User: My target is a DUF4219 domain-containing protein from the rust fungus Austropuccinia psidii MF-1, possibly just one domain of it. Where does my 69-residue minibinder sit?

Target: MTDNNVEKEILTIPVLDGTNYSEWSVRMTILLWSKKLLDICEKEPEPGISAAATNQWTKASYNAVSLITACVSNKVFIEVIKLNTTNSYLLWTKLKDKYASKKATN

Starting binder: SSRLRRKAARLTELIEEAESDDDVSDEELSELADAFKDFARELIVDGDDDEALELLAAFLKLFYELFRT

Backbone model:
């Protein structure tokens, strides 16, 4: 994947603004999956894994967080910083909890 | 990369200005959010740079501390 392709992929994801979680989440899920980051957004590592495995998870987590936060509105960004999290699972879960009740937008 | 470092430097500057204020205005908050997203986008384009990922984590922690009240 070239740098230009990554930039294009980010530009095609709508900005999460509280009205479009369904579209945003589908596109973000595909992007995270393509970068092998979806699993670490959907579950935390088992307790007691090695320091090396923890470090690998942490770097993947920071990568997933950067990708997610690049595609949110400034209003949503404020909610993100209140979470005090570089933990991709917590971020992904909290955004889903906050915005996925989307009967009001459909 | 030089683009990533420039975006990190801009974000650092805005955080330092916000830390010196009694109240962070909506305009300052918007500038901080825009600068962070710009840094995050550049980090993704540059790929998996361990130092940049740690810097991203440090920025998020500083934001939390700045706005925890």
């Amino acid at each position: 994947m070239t740098d230009n392709n990554v930039e294009k992929e980010i530009l095609t994801i709508p900005v999460l603004d509280g009205t479009n979680y369904s579209e945003w989440s589908v596109r973000m899920t595909i992007l995270l999956w393509s970068k092998k980051l979806l699993d670490i957004c959907e579950k935390e590592p088992e307790p007691g894994i090695s320091a090396a495995a923890t470090n690998q998870w942490t770097k993947a987590s920071y990568n997933a967080v950067s990708l997610i936060t690049a595609c949110v509105s400034n209003k949503v960004f404020i909610e993100v910083i209140k979470l005090n999290t570089t933990n991709s699972y917590l971020l992904w879960t909290k955004l889903k909890d906050k915005y996925a009740s989307k009967k009001a937008t459909n | 990369s030089s683009r990533l470092r420039r975006k990190a430097a801009r974000l650092t500057e805005l955080i330092e200005e916000a830390e010196s204020d009694d109240d962070v205005s909506d305009e300052e908050l918007s500038e901080l959010a825009d600068a962070f997203k710009d840094f995050a986008r550049e980090l993704i384009v540059d790929g998996d740079d361990d130092e940049a990922l740690e810097l991203l984590a440090a920025f998020l922690k500083l934001f939390y501390e700045l706005f925890r009240t």

Model: Its second and third helices cover a mostly helical site, running from target Lys59 to Thr86 and including the N-terminal helix. All contacts and effects described here come from computed structures assessed at the interface, not from measurements.

User: Binder Asp34 hydrogen-bonds to target Asn74. What does D34L do?

Model: The modelled interface deteriorates. Leucine touches Asn74 but cannot hydrogen-bond through its side chain. The binder shifts and its Arg41 loses a bond to the backbone of target Ala70, suggesting that Asp34 helps position the helix.

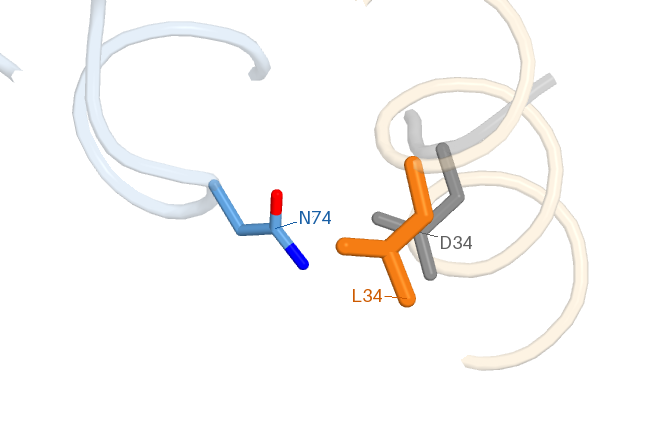
D34L is shown beside target Asn74, with the old side chain gray, the new one orange and target residues blue. In every panel, a dashed line is a polar contact in that particular model; the text counts only contacts that most of the models share.

User: What about L53S/F67L? Binder Leu53 rests against target Lys59, Tyr62 and Asn63, and binder Phe67 against target Ile81.

Model: Predicted binding is about unchanged, so the start remains the running best. Ser53 loses Lys59 but hydrogen-bonds to Asn63, while Leu67 adds target Ile78. The mutations could be neutral or could offset each other.

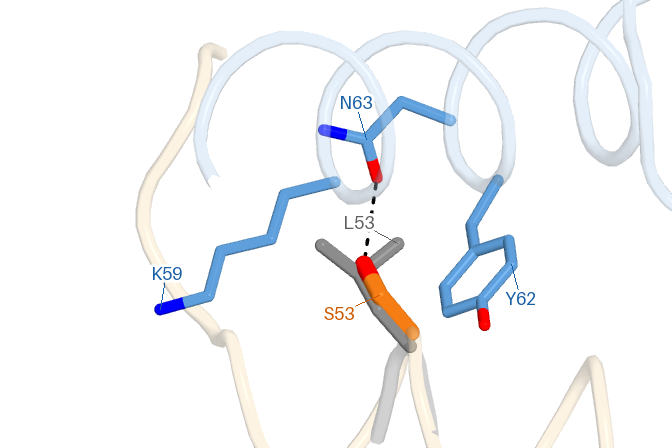
L53S is shown with target Lys59, Tyr62 and Asn63.

User: And D34Q/K37M? Both original residues hydrogen-bond to target Asn74, and binder Lys37 also touches target Ala70 and bonds to the Val72 backbone.

Model: This design is expected to be a much weaker binder. It has no reliable placement, so new contacts cannot be read. The polar network probably anchors the helix, though neither mutation can be singled out.

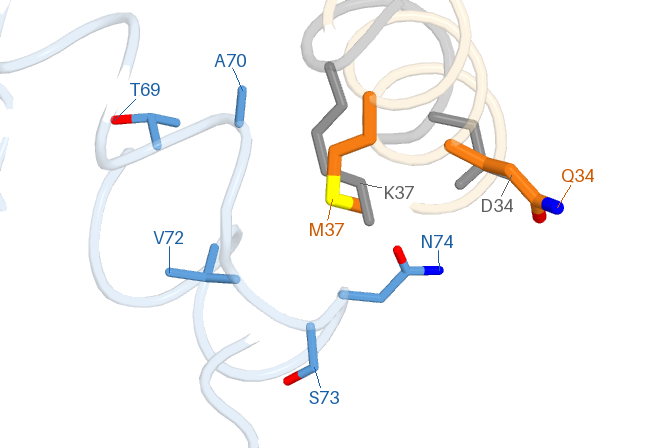
D34Q/K37M is shown with target Ala70, Val72 and Asn74.

User: Binder Tyr64 lies against target Lys82 and Asn84. How does Y64R fare?

Model: A weaker binder is expected. Arg64 keeps only Asn84. A flexible, positive side chain may be a poor substitute for a flat ring beside a lysine.

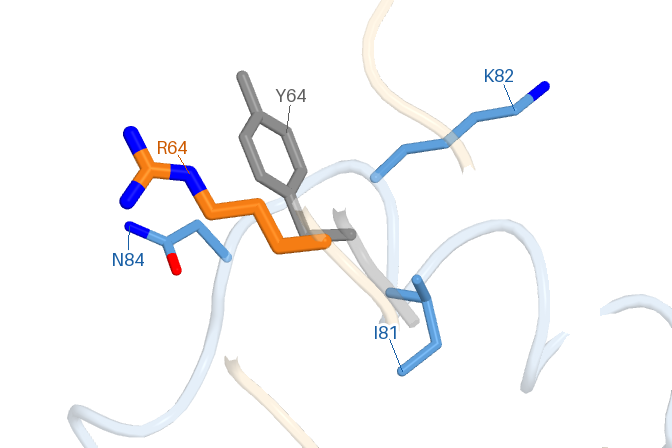
Y64R is shown with target Ile81, Lys82 and Asn84.

User: What about F67L alone, replacing the ring that meets target Ile81?

Model: The modelled interface improves, making this the running best. Leu67 reaches both target Ile78 and Ile81, and binder Tyr64 also gains Ile81. Branched leucine probably fits these isoleucines better than a rigid ring. This also suggests that L53S cancelled the benefit earlier.

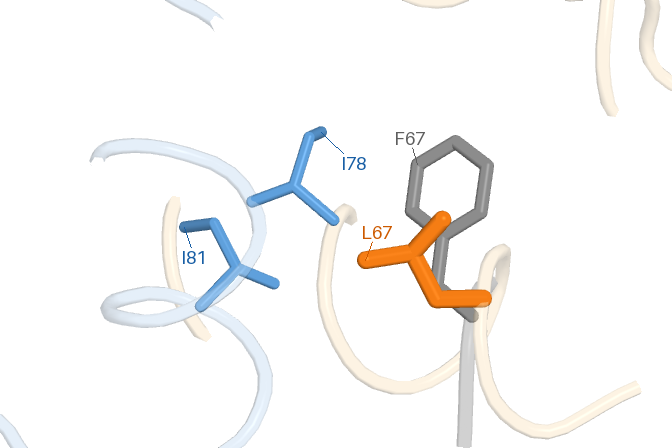
F67L is shown with target Ile78 and Ile81.

User: From there, what does L53Y/Y64A do? Binder Leu53 touches target Lys59, Tyr62 and Asn63, while binder Tyr64 covers target Ile81, Lys82 and Asn84.

Model: The modelled interface deteriorates sharply. Tyr53 keeps only Asn63, adding a hydrogen bond, and Ala64 keeps only Asn84. Lost packing at both positions is a plausible cause.

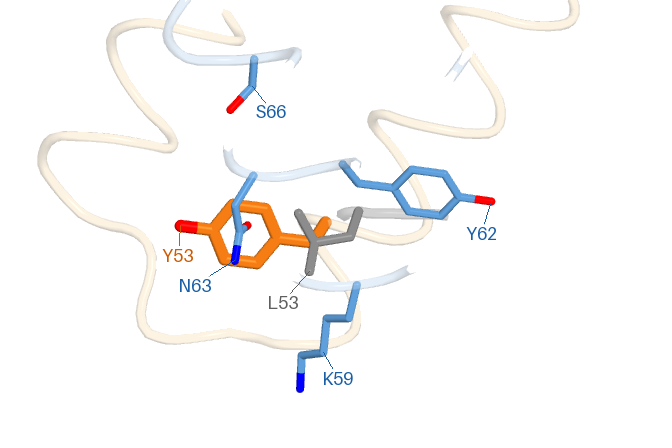
L53Y is shown with target Lys59, Tyr62, Asn63 and Ser66.

User: And L53Y alone, at that same patch?

Model: It is expected to be a weaker binder than the running best. Tyr53 touches target Lys59 and Tyr62 but loses Asn63, perhaps because the ring fits awkwardly. The milder setback suggests that Y64A added to the previous one.

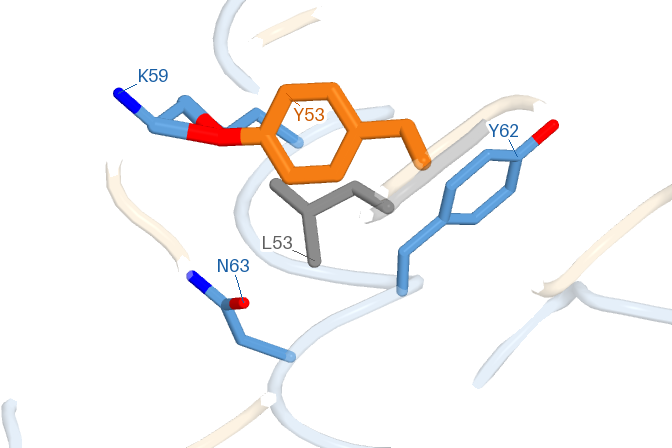
L53Y is shown beside target Lys59, Tyr62 and Asn63.

User: Binder Leu53 has target Lys59 among its contacts. What happens with L53D?

Model: Predicted binding is far weaker. The binder moves, and Asp53 only grazes target Lys35 and Asn63, forming no salt bridge with Lys59. A short, charged group apparently cannot replace leucine's nonpolar surface.

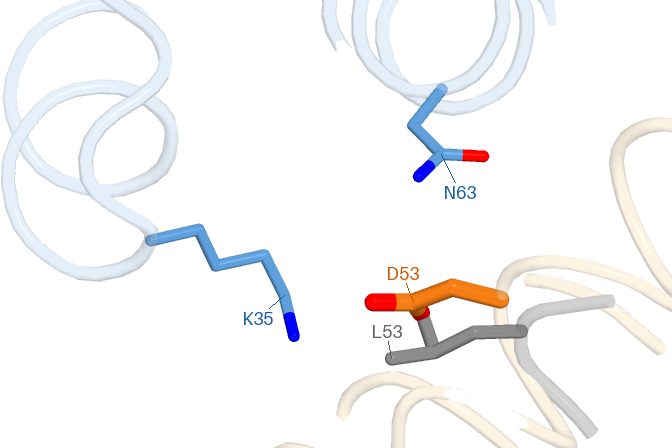
L53D is shown with target Lys35 and Asn63, the old binder overlaid on the new pose.

User: How about S30D/I44L? Binder Ser30 brushes target Asn74, and binder Ile44 contacts target Val6, Ile10, Ser66 and Leu67.

Model: This design is expected to be a stronger binder and becomes the running best. Asp30 hydrogen-bonds to Asn74, Leu44 keeps the old contacts except Ile10, and binder Leu56 gains target Tyr62. A carboxylate suits asparagine's amide and may reinforce the polar network, but the mutations' contributions cannot be separated.

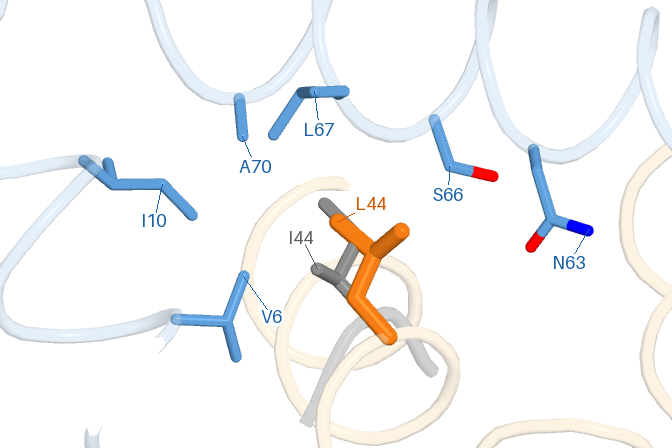
I44L is shown with target Val6, Ile10, Ser66 and Leu67.

User: What does Y64S do, where tyrosine spans target Ile81, Lys82 and Asn84?

Model: The modelled interface deteriorates. Ser64 retains just Asn84 and is probably too short to cover the rest.

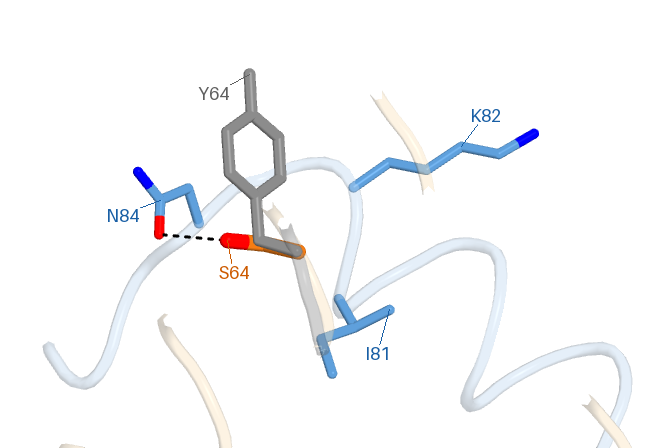
Y64S is shown with target Ile81, Lys82 and Asn84.

User: Binder Phe36 meets target Phe77, and binder Ala40 meets target Ser66. What about F36I/A40G?

Model: The prediction is a weaker binder. Ile36 still reaches Phe77, but Gly40 hardly meets Ser66, and binder Leu29 loses target Ile78. Losing the aromatic pairing could matter, as could glycine's tendency to loosen helices.

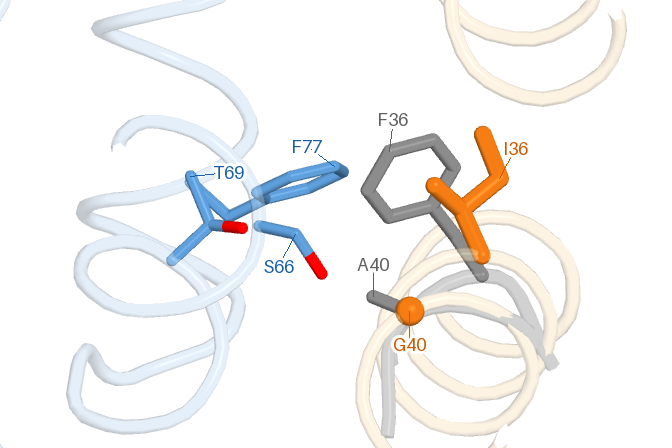
F36I/A40G is shown with target Ser66, Thr69 and Phe77.

User: And F63S/Y64S? Binder Phe63 sits against target Phe77 and Ile81, and binder Tyr64 against target Ile81, Lys82 and Asn84.

Model: Here the modelled interface deteriorates greatly. Ser63 keeps only Ile81, while Ser64 touches Asn84 and hydrogen-bonds to the Ile81 backbone. That bond seems poor compensation for removing both rings.

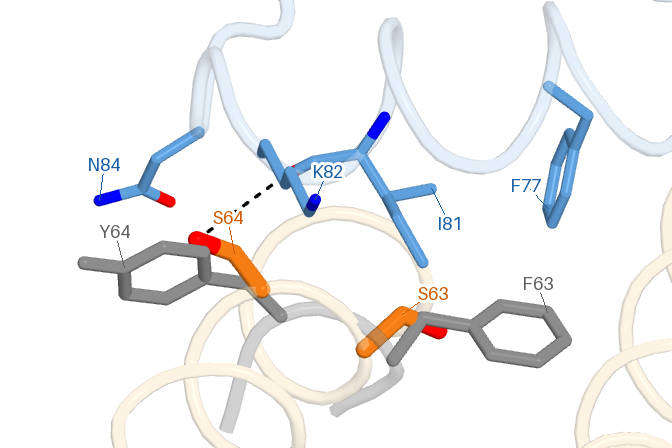
F63S/Y64S is shown with target Phe77, Ile81, Lys82 and Asn84.

User: Binder Leu60 touches target Thr86. How does L60M compare?

Model: The modelled interface improves, and this becomes the running best. Met60 keeps Thr86 and adds target Val65 and Ile81, while binder Phe63 and Leu67 pick up target Ile78. Methionine's longer, flexible chain likely fills nonpolar space that leucine leaves open.

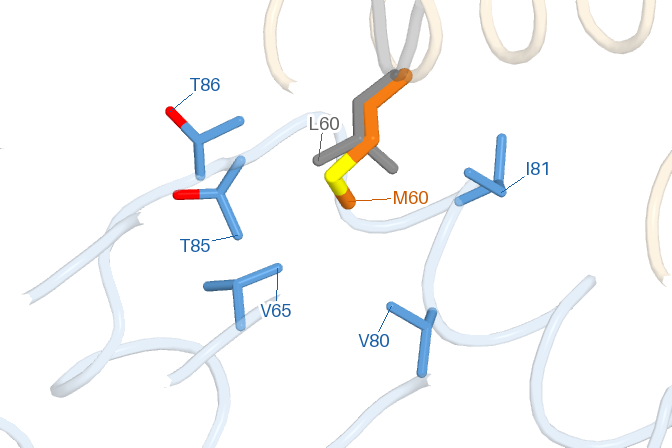
L60M is shown with target Val65, Val80, Ile81, Thr85 and Thr86.

User: What about L43F/K61R? Binder Leu43 grazes target Asn63 and Ser66, and binder Lys61 has no consistent partner.

Model: This is expected to be a weaker binder. Phe43 presses against target Tyr62, Asn63 and Ser66, and Arg61 skims target Asn84. However, binder Lys37 loses target Thr69 and Ala70, and binder Asp50 loses target Lys59. Added bulk may disturb the fit elsewhere, though neither mutation is isolated.

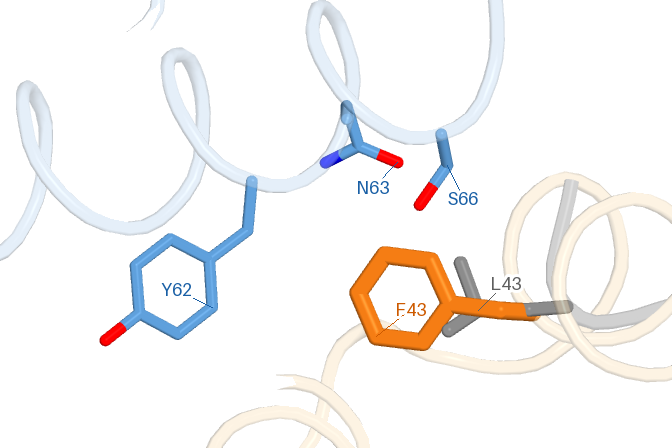
L43F is shown with target Tyr62, Asn63 and Ser66.

User: With binder Met60 in place, how does Y64S fare? The tyrosine still contacts target Ile81, Lys82 and Asn84.

Model: Again the modelled interface deteriorates. Ser64 touches Ile81 and Asn84 and bonds to the Ile81 backbone, but loses Lys82. The ring's broad surface appears to be worth more than that bond.

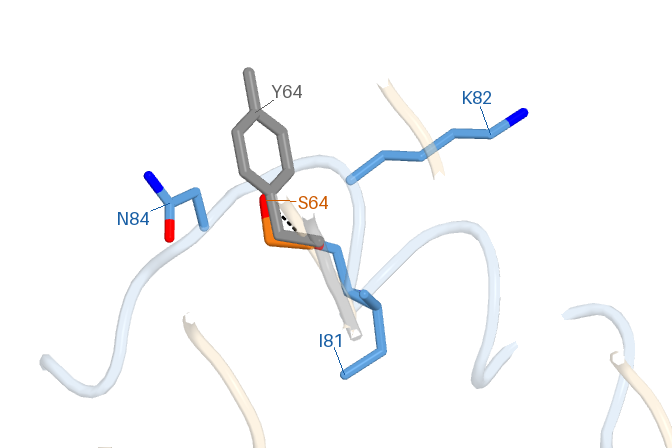
Y64S is shown beside target Ile81, Lys82 and Asn84.

User: Binder Ala57 touches target Tyr62, and binder Leu67 touches target Ile78 and Ile81. What does A57P/L67F do?

Model: A much weaker binder is expected. Pro57 adds target Thr86 and Phe67 keeps both isoleucines, but binder Met60 loses target Val65 and binder Phe63 loses target Ile78. Proline may distort the third helix, while L67F reverses an earlier gain.

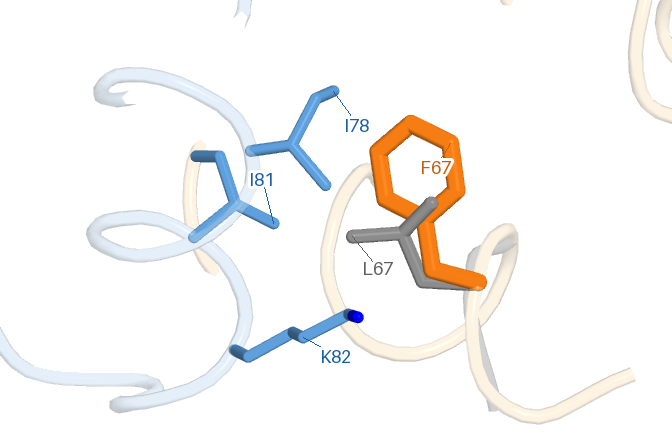
L67F is shown with target Ile78, Ile81 and Lys82.

User: And L53Y/L67F? Binder Leu53 meets target Lys59, Tyr62 and Asn63, and binder Leu67 those same isoleucines.

Model: The modelled interface deteriorates severely. Both rings keep these partners and Tyr53 even hydrogen-bonds to Asn63, so the local contacts do not explain it. Elsewhere, binder Lys37, Asp50 and Ala57 lose contacts, hinting that the larger residues unsettle the wider fit.

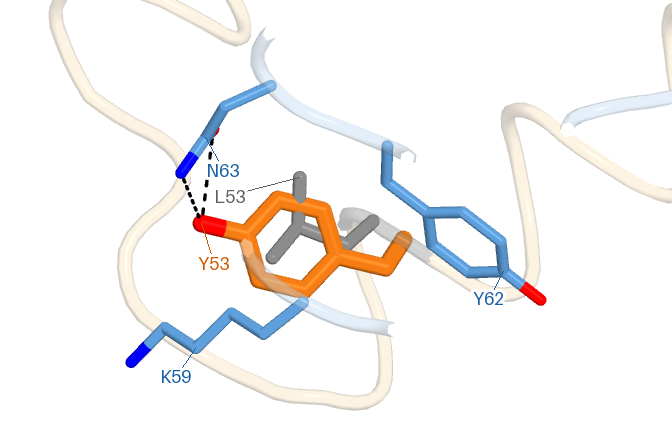
L53Y is shown against target Lys59, Tyr62 and Asn63.

User: Which design is best overall?

Model: The one carrying S30D/I44L/L60M/F67L. Its interface is confidently predicted, and it is expected to be a much stronger binder than the start.

Final binder: SSRLRRKAARLTELIEEAESDDDVSDEELDELADAFKDFARELLVDGDDDEALELLAAFMKLFYELLRT

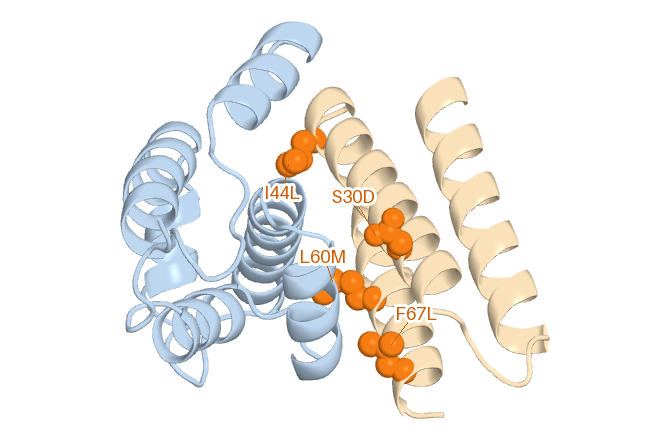
The final complex is shown with the target pale blue, the binder pale orange and side chains that differ from the start as orange spheres.

User: What does this target want from a binder?

Model: The predictions favor a polar anchor beside closely fitted nonpolar packing. Binder Asp30, Asp34 and Lys37 supply hydrogen bonds to target Asn74. Target Phe77, Ile78 and Ile81 suit a binder with aromatic residues at 36 and 63, leucine at 67 and a flexible methionine at 60, which also reaches target Val65. Binder Tyr64 covers target Ile81, Lys82 and Asn84. Leucine is favored at binder position 53, by target Tyr62, and an aliphatic side chain at 44 fits against target Ser66 and Leu67.

The predictions disfavor stripping the polar anchor, replacing binder Tyr64 with a small or positive residue, and putting tyrosine or aspartate at 53. Glycine at 40, proline at 57 and phenylalanine at 43 also look risky, though each appears only alongside another mutation. Preserving well-fitted packing is generally favored over trading it for a hydrogen bond.